A tryptophan on a strand of the target, flanked by leucines and by loops rich in glycine, proline and acidic residues, marked the site for this nanobody. The target was a carboxypeptidase regulatory-like domain-containing protein from Planctomycetaceae. All structures and binding effects described here were computed, and none was measured.

Target sequence: MITGRISGWMLCLVVLALGCGASEDEGKLPVVPASGTITVPGMETAGLTLLFLPADTTNTNAWSTVGADGRFDISTYDPGDGAAVGKYKVIISGGEGPLPEDDPRLAKIPAQYKDRDQTSWEIEITSDADSNHFDLSVE

Starting nanobody: QVQLVESGGGLVQAEGSLRLSCLVSGDFFNYFFMGWYRQAPGKQREFVARILPFGDTYYADSVRGRFTISKDNSKKTLYLQMGSLQPEDTAVYYCRLSFPDKYWGQGTQVTVSS

This is the structural model for those sequences.
């Protein structure tokens, strides 16, 4: 039992045992499950693509296709696996999901929610998966 | 820093087949949304086919059942297999990558003679 001095290696070992396996998953960051809902008043949202653009450029972009009832699960490397811990700007994107770029619904969405620099949507994914549930609304 | 090079275009008879390739330079190939678009003379560029990072595919109605999009992550190559070609398929075909920046290839000409 190692109870005396705490080494950075012991903390790293504990983190690796708890899923910090960057050296074992070449180039992949640890991800945490995350989900939410999107509401656009008067509009069906199923099929819209959400892009989750990290503030920390060492994090990987994440994405979701909106399902029935406006629900979405965030994906990075595998379906529904979530995203790395950090802050993300969120935009609606055309031409990346099942919808064509000229889908009439995309034209009705305010331009700010389609632009990284203008979007008011920001989420923070934490290591506590139970807190990673986000509600997005077009105002 | 991302470069796309299309190949495989050419002249083909109606009902013929062609396979287009798009070789992508750079890292992160498997994280891109990828697609093919085409532009006939005097017309706007139009969507042809799209493949999502996890392999889901979508097609324009005009090509569904005749064209197949696919990718090979190890070769960093996007493909478009075109079958049952018709003269209205004549266009310059472009590959596109996105996430969120959009990158376009230079285009490859496909000409379908009757």
């Amino acid at each position: 039992m190692i109870t005396g001095r705490i080494s950075g290696w012991m903390l790293c070992l504990v983190v690796l045992a708890l899923g910090c396996g960057a050296s074992e998953d070449e180039g992949k960051l640890p991800v945490v499950p995350a989900s939410g809902t999107i509401t656009v008043p008067g509009m069906e949202t199923a099929g819209l693509t959400l892009l989750f653009l990290p503030a920390d450029t060492t994090n990987t972009n994440a994405w979701s296709t909106v399902g029935a009832d406006g629900r979405f699960d965030i994906s990075t490397y595998d379906p529904g696996d979530g995203a790395a811990v950090g802050k993300y700007k969120v935009i609606i994107s055309g031409g990346e999901g099942p919808l064509p770029e000229d889908d009439p619904r995309l034209a009705k969405i305010p331009a700010q929610y389609k632009d990284r620099d203008q979007t008011s949507w920001e989420i923070e994914i934490t290591s506590d998966a139970d807190s990673n549930h986000f509600d997005l609304s077009v105002e | 820093q991302v470069q796309l090079v299309e190949s495989g275009g050419g002249l083909v008879q109606a009902e013929g087949s062609l396979r287009l390739s798009c070789l992508v330079s750079g890292d992160f190939f498997n994280y891109f949304f990828m697609g093919w678009y085409r532009q006939a003379p005097g017309k706007q560029r139009e969507f042809v086919a799209r493949i999502l990072p996890f392999g889901d595919t979508y097609y324009a109605d005009s090509v569904r059942g005749r064209f197949t999009i696919s990718k090979d992550n190890s070769k960093k190559t996007l493909y478009l297999q075109m079958g049952s070609l018709q003269p209205e398929d004549t266009a310059v075909y472009y590959c596109r990558l996105s996430f969120p920046d959009k990158y376009w290839g230079q285009g490859t000409q496909v000409t379908v003679s009757s």

Residues are numbered sequentially along each chain, not by an antibody scheme. In the starting model, the nanobody's F33, L52, P53, F54 and F99 gathered around that tryptophan, target W63. Nanobody R50 and R96 hydrogen-bonded to the backbone of the target loop running from G95 to L99, while Y37 and R96 engaged target E101. Each round mutated the reference, meaning the best nanobody so far, and was compared with it.

Round 1 made P100V in CDR3 and gave a predicted gain. Valine lay against target L53, as proline had. Its neighbor, nanobody F99, now reached L53 too, though it gave up a backbone hydrogen bond to target N61. Removing proline's ring constraint may have let the loop settle better onto this hydrophobic strand. The variant became the reference.

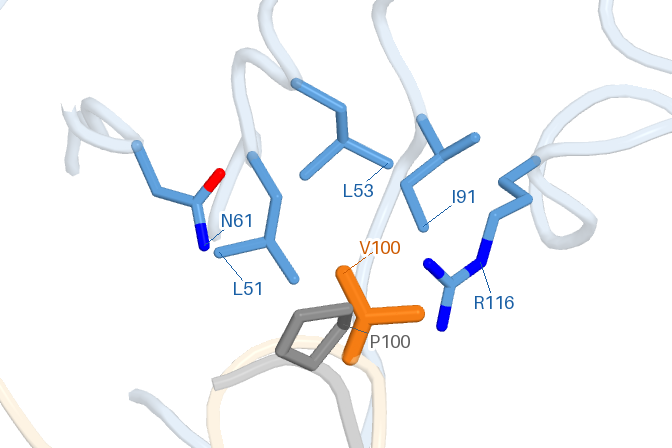
P100V near target L51, L53 and N61, with the old side chain gray, the new one orange and target residues blue. Each close-up shows one of several predicted models, with close polar atoms joined by dashes; a bond that most other predictions lack is treated as absent in the text.

In round 2, F54L in CDR2 came out far behind in the prediction. Phenylalanine had spanned target W63 and the loop residues S75, Y77, D78 and P79. Leucine kept W63, D78 and P79 but fell short of S75 and Y77. Both side chains are hydrophobic, so the pocket probably needed the reach and flat face of the ring.

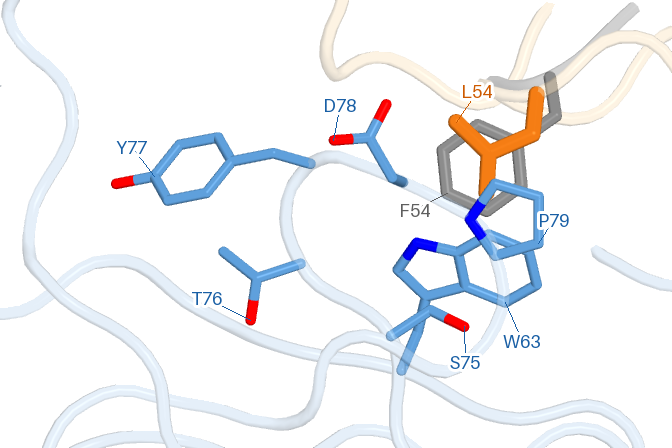
F54L among target W63, S75, Y77, D78 and P79.

Round 3 combined F33M+L52F, for a large predicted loss. In the reference, F33 of CDR1 touched target T49, L51, W63 and E96, and L52 of CDR2 touched W63 and G97. The variant could not be placed reliably on the target. Trading a ring for a flexible chain while adding bulk nearby may have spoiled the fit around W63, but the two effects could not be separated.

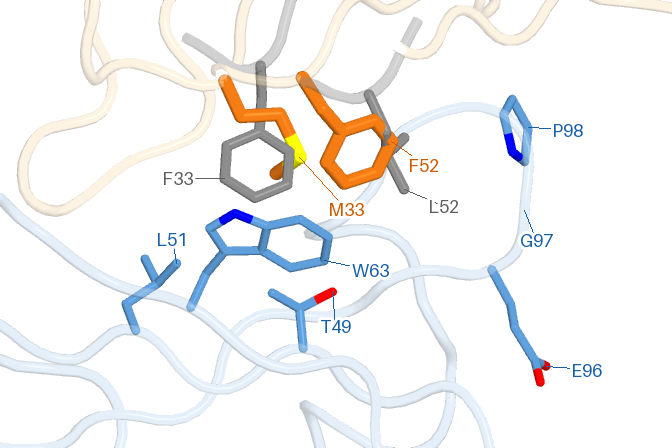
F33M+L52F beside target L51, W63, E96 and G97.

L52I+R96Y, in round 4, came out behind in the prediction. Isoleucine, which branches closer to the backbone, did not keep leucine's hold on target W63 and G97. In CDR3, arginine had hydrogen-bonded to the target's G95 backbone and formed a salt bridge with its E101, whereas the uncharged tyrosine found no lasting partner. Either change could have been costly.

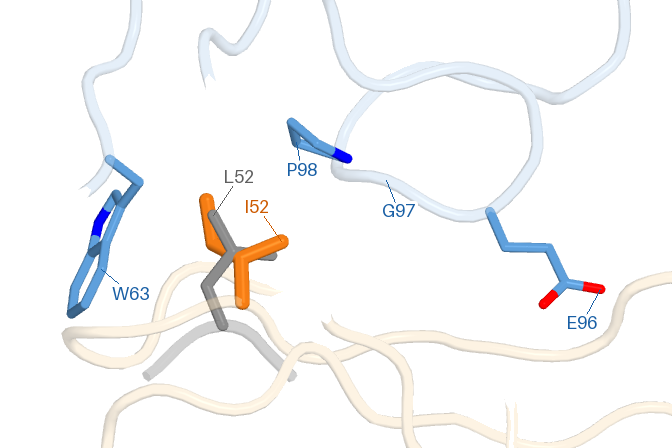
L52I near target W63 and G97.

Round 5 brought P53I+D101T and a predicted loss. Isoleucine in CDR2 still touched target W63, but threonine in CDR3 could not replace the salt bridge that nanobody D101 made with target R116. Nanobody F33 also slipped off target T49 and L51, and L52 off W63. Both the missing charge and a disturbed hydrophobic cluster were plausible causes.

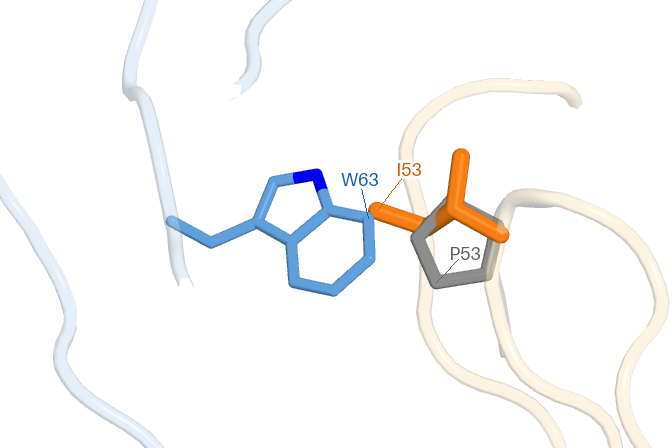
P53I next to target W63.

With Y31L+V100G in round 6, the prediction was essentially level. Leucine in CDR1 took over tyrosine's contact with target Y77. Glycine lost valine's contact with target L53 and only grazed L51, E96 and R116. Nanobody F99 left L53 and recovered its backbone hydrogen bond to target N61, while K102 lost a salt bridge to target E96. The pair was tolerated, perhaps because gains and losses offset each other, but it was not kept.

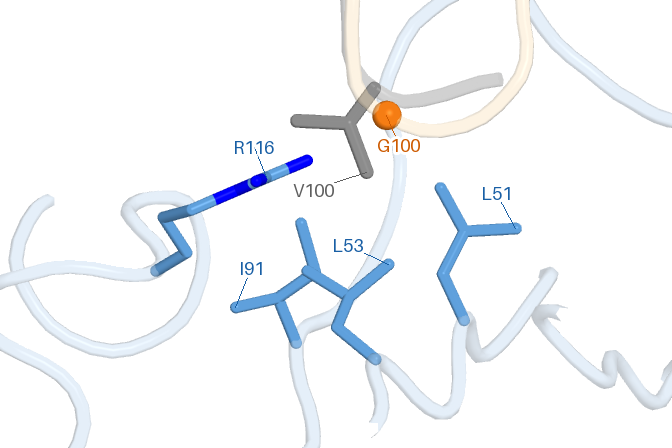
V100G near target L51, L53 and R116.

Round 7 introduced L52D+F54N in CDR2, and the predicted loss was large. Both original residues had covered target W63, and the model found no dependable binding position without them. Small polar groups are poor partners for a tryptophan face, and the aspartate also brought negative charge to an already acidic site.

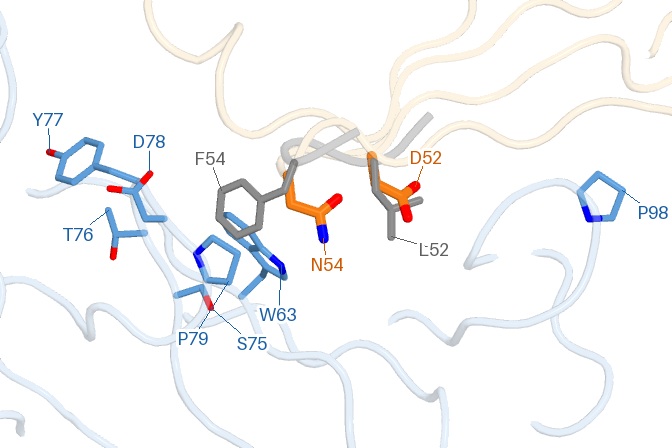
L52D+F54N beside target W63, Y77, D78 and P79.

F54Y+D101K fell far behind in the prediction in round 8, leaving no trustworthy complex to inspect. Tyrosine added a hydroxyl to the ring that had fitted between target W63 and the S75 to P79 loop. Lysine put a positive charge where aspartate had paired with target R116. Crowding, repulsion or both may have been responsible.

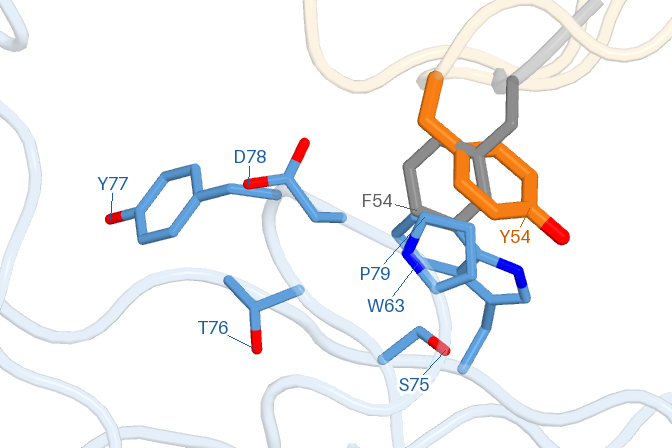
F54Y among target W63, S75, Y77, D78 and P79.

Round 9 paired F54H+V100P and produced a large predicted loss, with the nanobody's placement uncertain. Proline reversed the favorable mutation of round 1 beside target L53. It had been compatible with a defined interface in the starting design, however, so suspicion fell mainly on histidine, a smaller and more polar ring than phenylalanine for the pocket beside target W63.

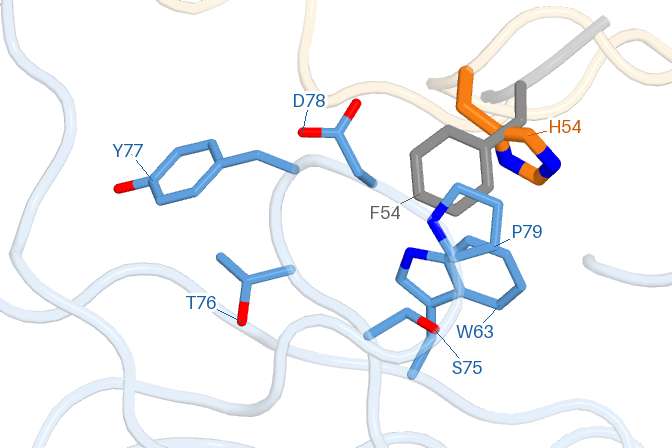
F54H facing target W63 and the loop from S75 to P79.

In round 10, F28T+N30R in CDR1 came out ahead in the prediction. Neither original residue had a persistent contact with the target. Threonine made none either, and arginine only brushed target E24. A positive charge may have suited the acidic surroundings, but the contacts did little to explain the gain. Both mutations joined P100V in the reference.

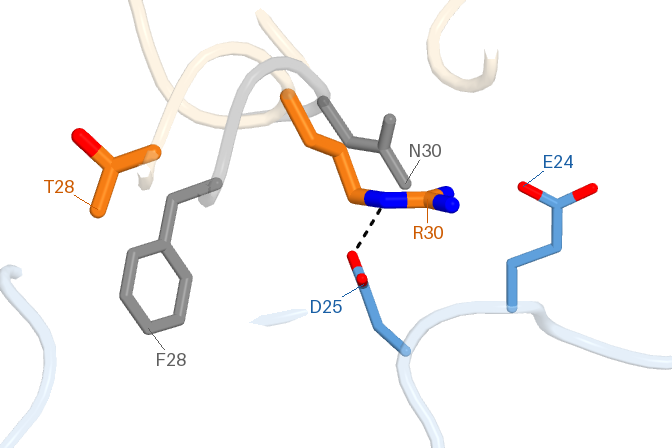
F28T+N30R with target E24 and D25.

Round 11 tried F54L on this new reference, and the result was a large predicted loss. Leucine reached target Y77 this time, along with W63, D78 and P79. It still missed S75, and nanobody L52 lost contact with W63. Touching most of the same residues was evidently not the same as filling the space between them.

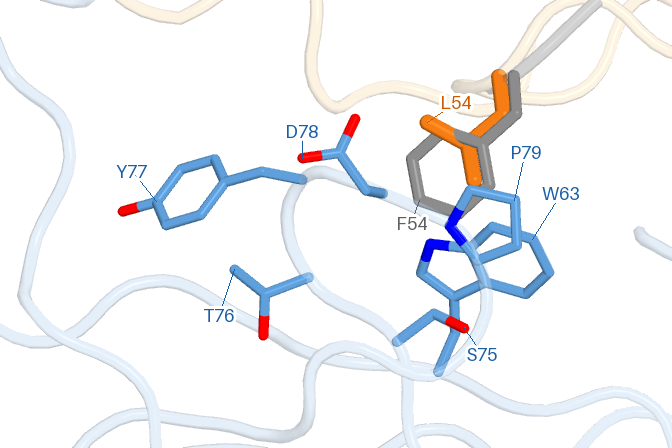
F54L with target W63, S75, Y77 and P79.

M34V+V100A yielded a predicted gain in round 12. Position 34, in CDR1, had no regular target contact before or after. Alanine kept the contact with target L53, and the backbones of both A100 and nanobody F99 formed hydrogen bonds to target E96, although the K102 salt bridge to E96 disappeared. A smaller side chain may have let CDR3 approach the glutamate, and alanine, unlike the original proline, has a backbone NH to offer. An indirect contribution from M34V could not be excluded. Both mutations were carried forward.

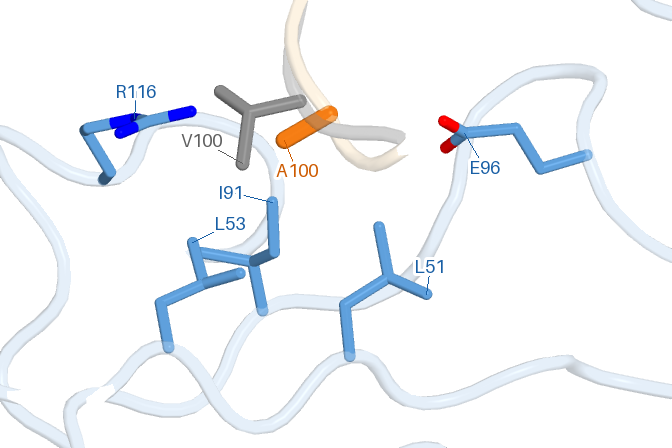
V100A near target L53 and E96.

Round 13 changed a single residue, F33Y, and came out far behind in the prediction. Phenylalanine had sat against target L51, W63 and E96, but the tyrosine variant had no well-defined docking position. Since the only addition was a hydroxyl, this spot probably lacked either the room or a hydrogen-bond partner for it.

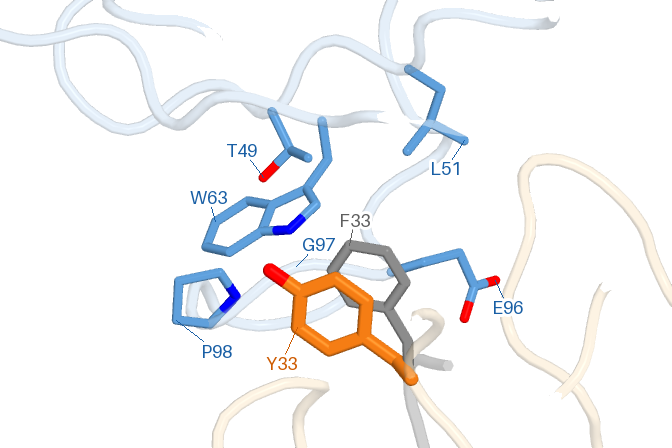
F33Y among target L51, W63 and E96.

A large predicted loss followed F33L+S98G in round 14, and the modelled complex was unreliable. Leucine removed the aromatic ring beside target L51 and W63. Glycine removed the CDR3 serine that had touched and hydrogen-bonded to target E96, and may also have loosened the loop. The result fitted a need for phenylalanine at position 33 without isolating it.

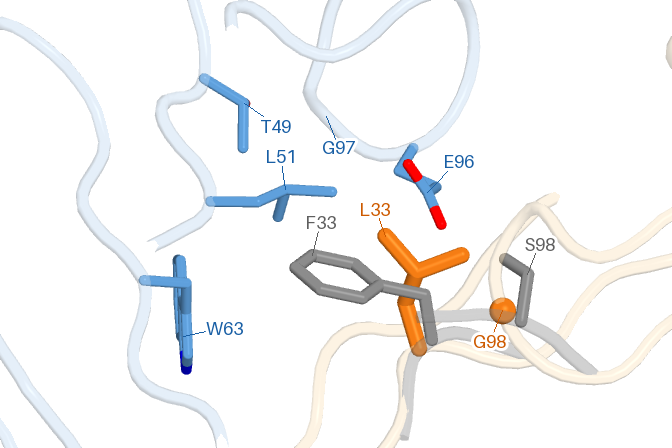
F33L+S98G laid onto the earlier design's pose, near target L51, W63 and E96.

Round 15 returned to F54L, which finished far behind in the prediction. In this reference, phenylalanine also touched target T76. Leucine kept W63, Y77, D78 and P79 but reached neither S75 nor T76, and the backbone hydrogen bond from nanobody F99 to target E96 was lost. The gains made elsewhere had not made the ring dispensable.

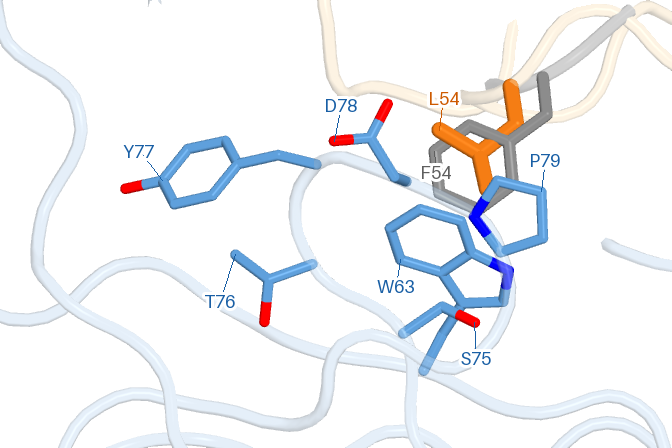
F54L beside target W63, S75, T76 and Y77.

In round 16, R96L+F99Y in CDR3 led to a predicted loss. Leucine gave up arginine's hydrogen bond to the target's G95 backbone and its salt bridge to target E101. Tyrosine retained phenylalanine's contacts with target L51, L53, N61 and A62 and its backbone bond to E96. It added hydrogen bonds to the backbone of target F52 and A62 but lost W63. The new bonds apparently did not repay the combined cost.

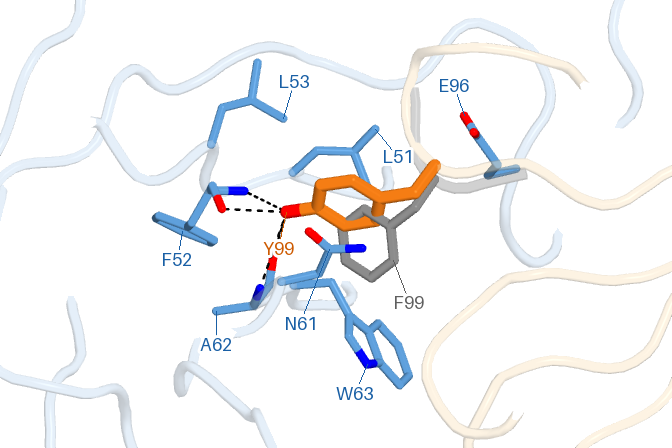
F99Y near target L51, F52, L53, A62 and W63.

Round 17 made Y58M+D101E, with a large predicted loss. Methionine in CDR2 still touched target P98, though without a ring to lay against the proline. Glutamate preserved aspartate's charge but not its salt bridge to target R116, suggesting that length mattered too. Nanobody L52 left target W63, and both F99 and A100 lost their backbone bonds to target E96. The damage spread beyond the mutated positions and could not be assigned to either one.

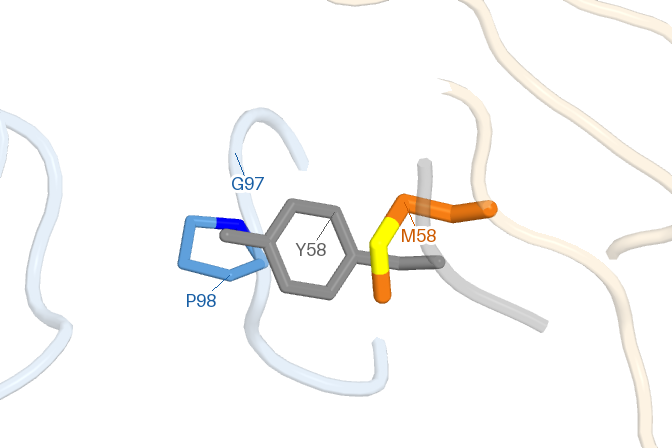
Y58M beside target G97 and P98.

The best design was therefore the reference from round 12, carrying F28T+N30R+M34V+P100A. It came out far ahead of the starting nanobody in the prediction, with a confidently modelled interface.

Final nanobody: QVQLVESGGGLVQAEGSLRLSCLVSGDTFRYFFVGWYRQAPGKQREFVARILPFGDTYYADSVRGRFTISKDNSKKTLYLQMGSLQPEDTAVYYCRLSFADKYWGQGTQVTVSS

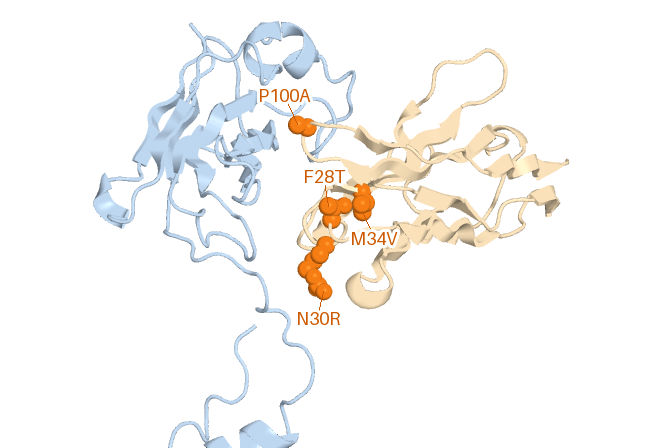
The final complex, with the target pale blue, the nanobody pale orange and the side chains that differ from the start as orange spheres.

Taken together, the predictions favored a close-fitting hydrophobic cluster around target W63. The clearest needs were phenylalanine at nanobody position 54, reaching into the target's S75 to P79 loop, and at position 33, against target L51 and W63. Single mutations argued against leucine at 54 and tyrosine at 33. Nanobody L52, P53 and F99 completed the cluster, and Y58 covered target P98, though these were only changed in pairs.

Around that core, the predictions favored keeping the polar partners: nanobody R50 and R96 for the target's loop backbone and E101, Y37 for that same glutamate, S98 for target E96, and D101 for target R116. Positions 37 and 50 were never varied, so their roles rested on modelled contacts alone. Position 100 did best with a small nonpolar residue other than proline, touching target L53 and offering its backbone to E96. The room for change lay there and in the outlying CDR1 positions. The changes to avoid were those that shrank the core rings, made the core more polar or gave up the salt bridges to target E101 and R116.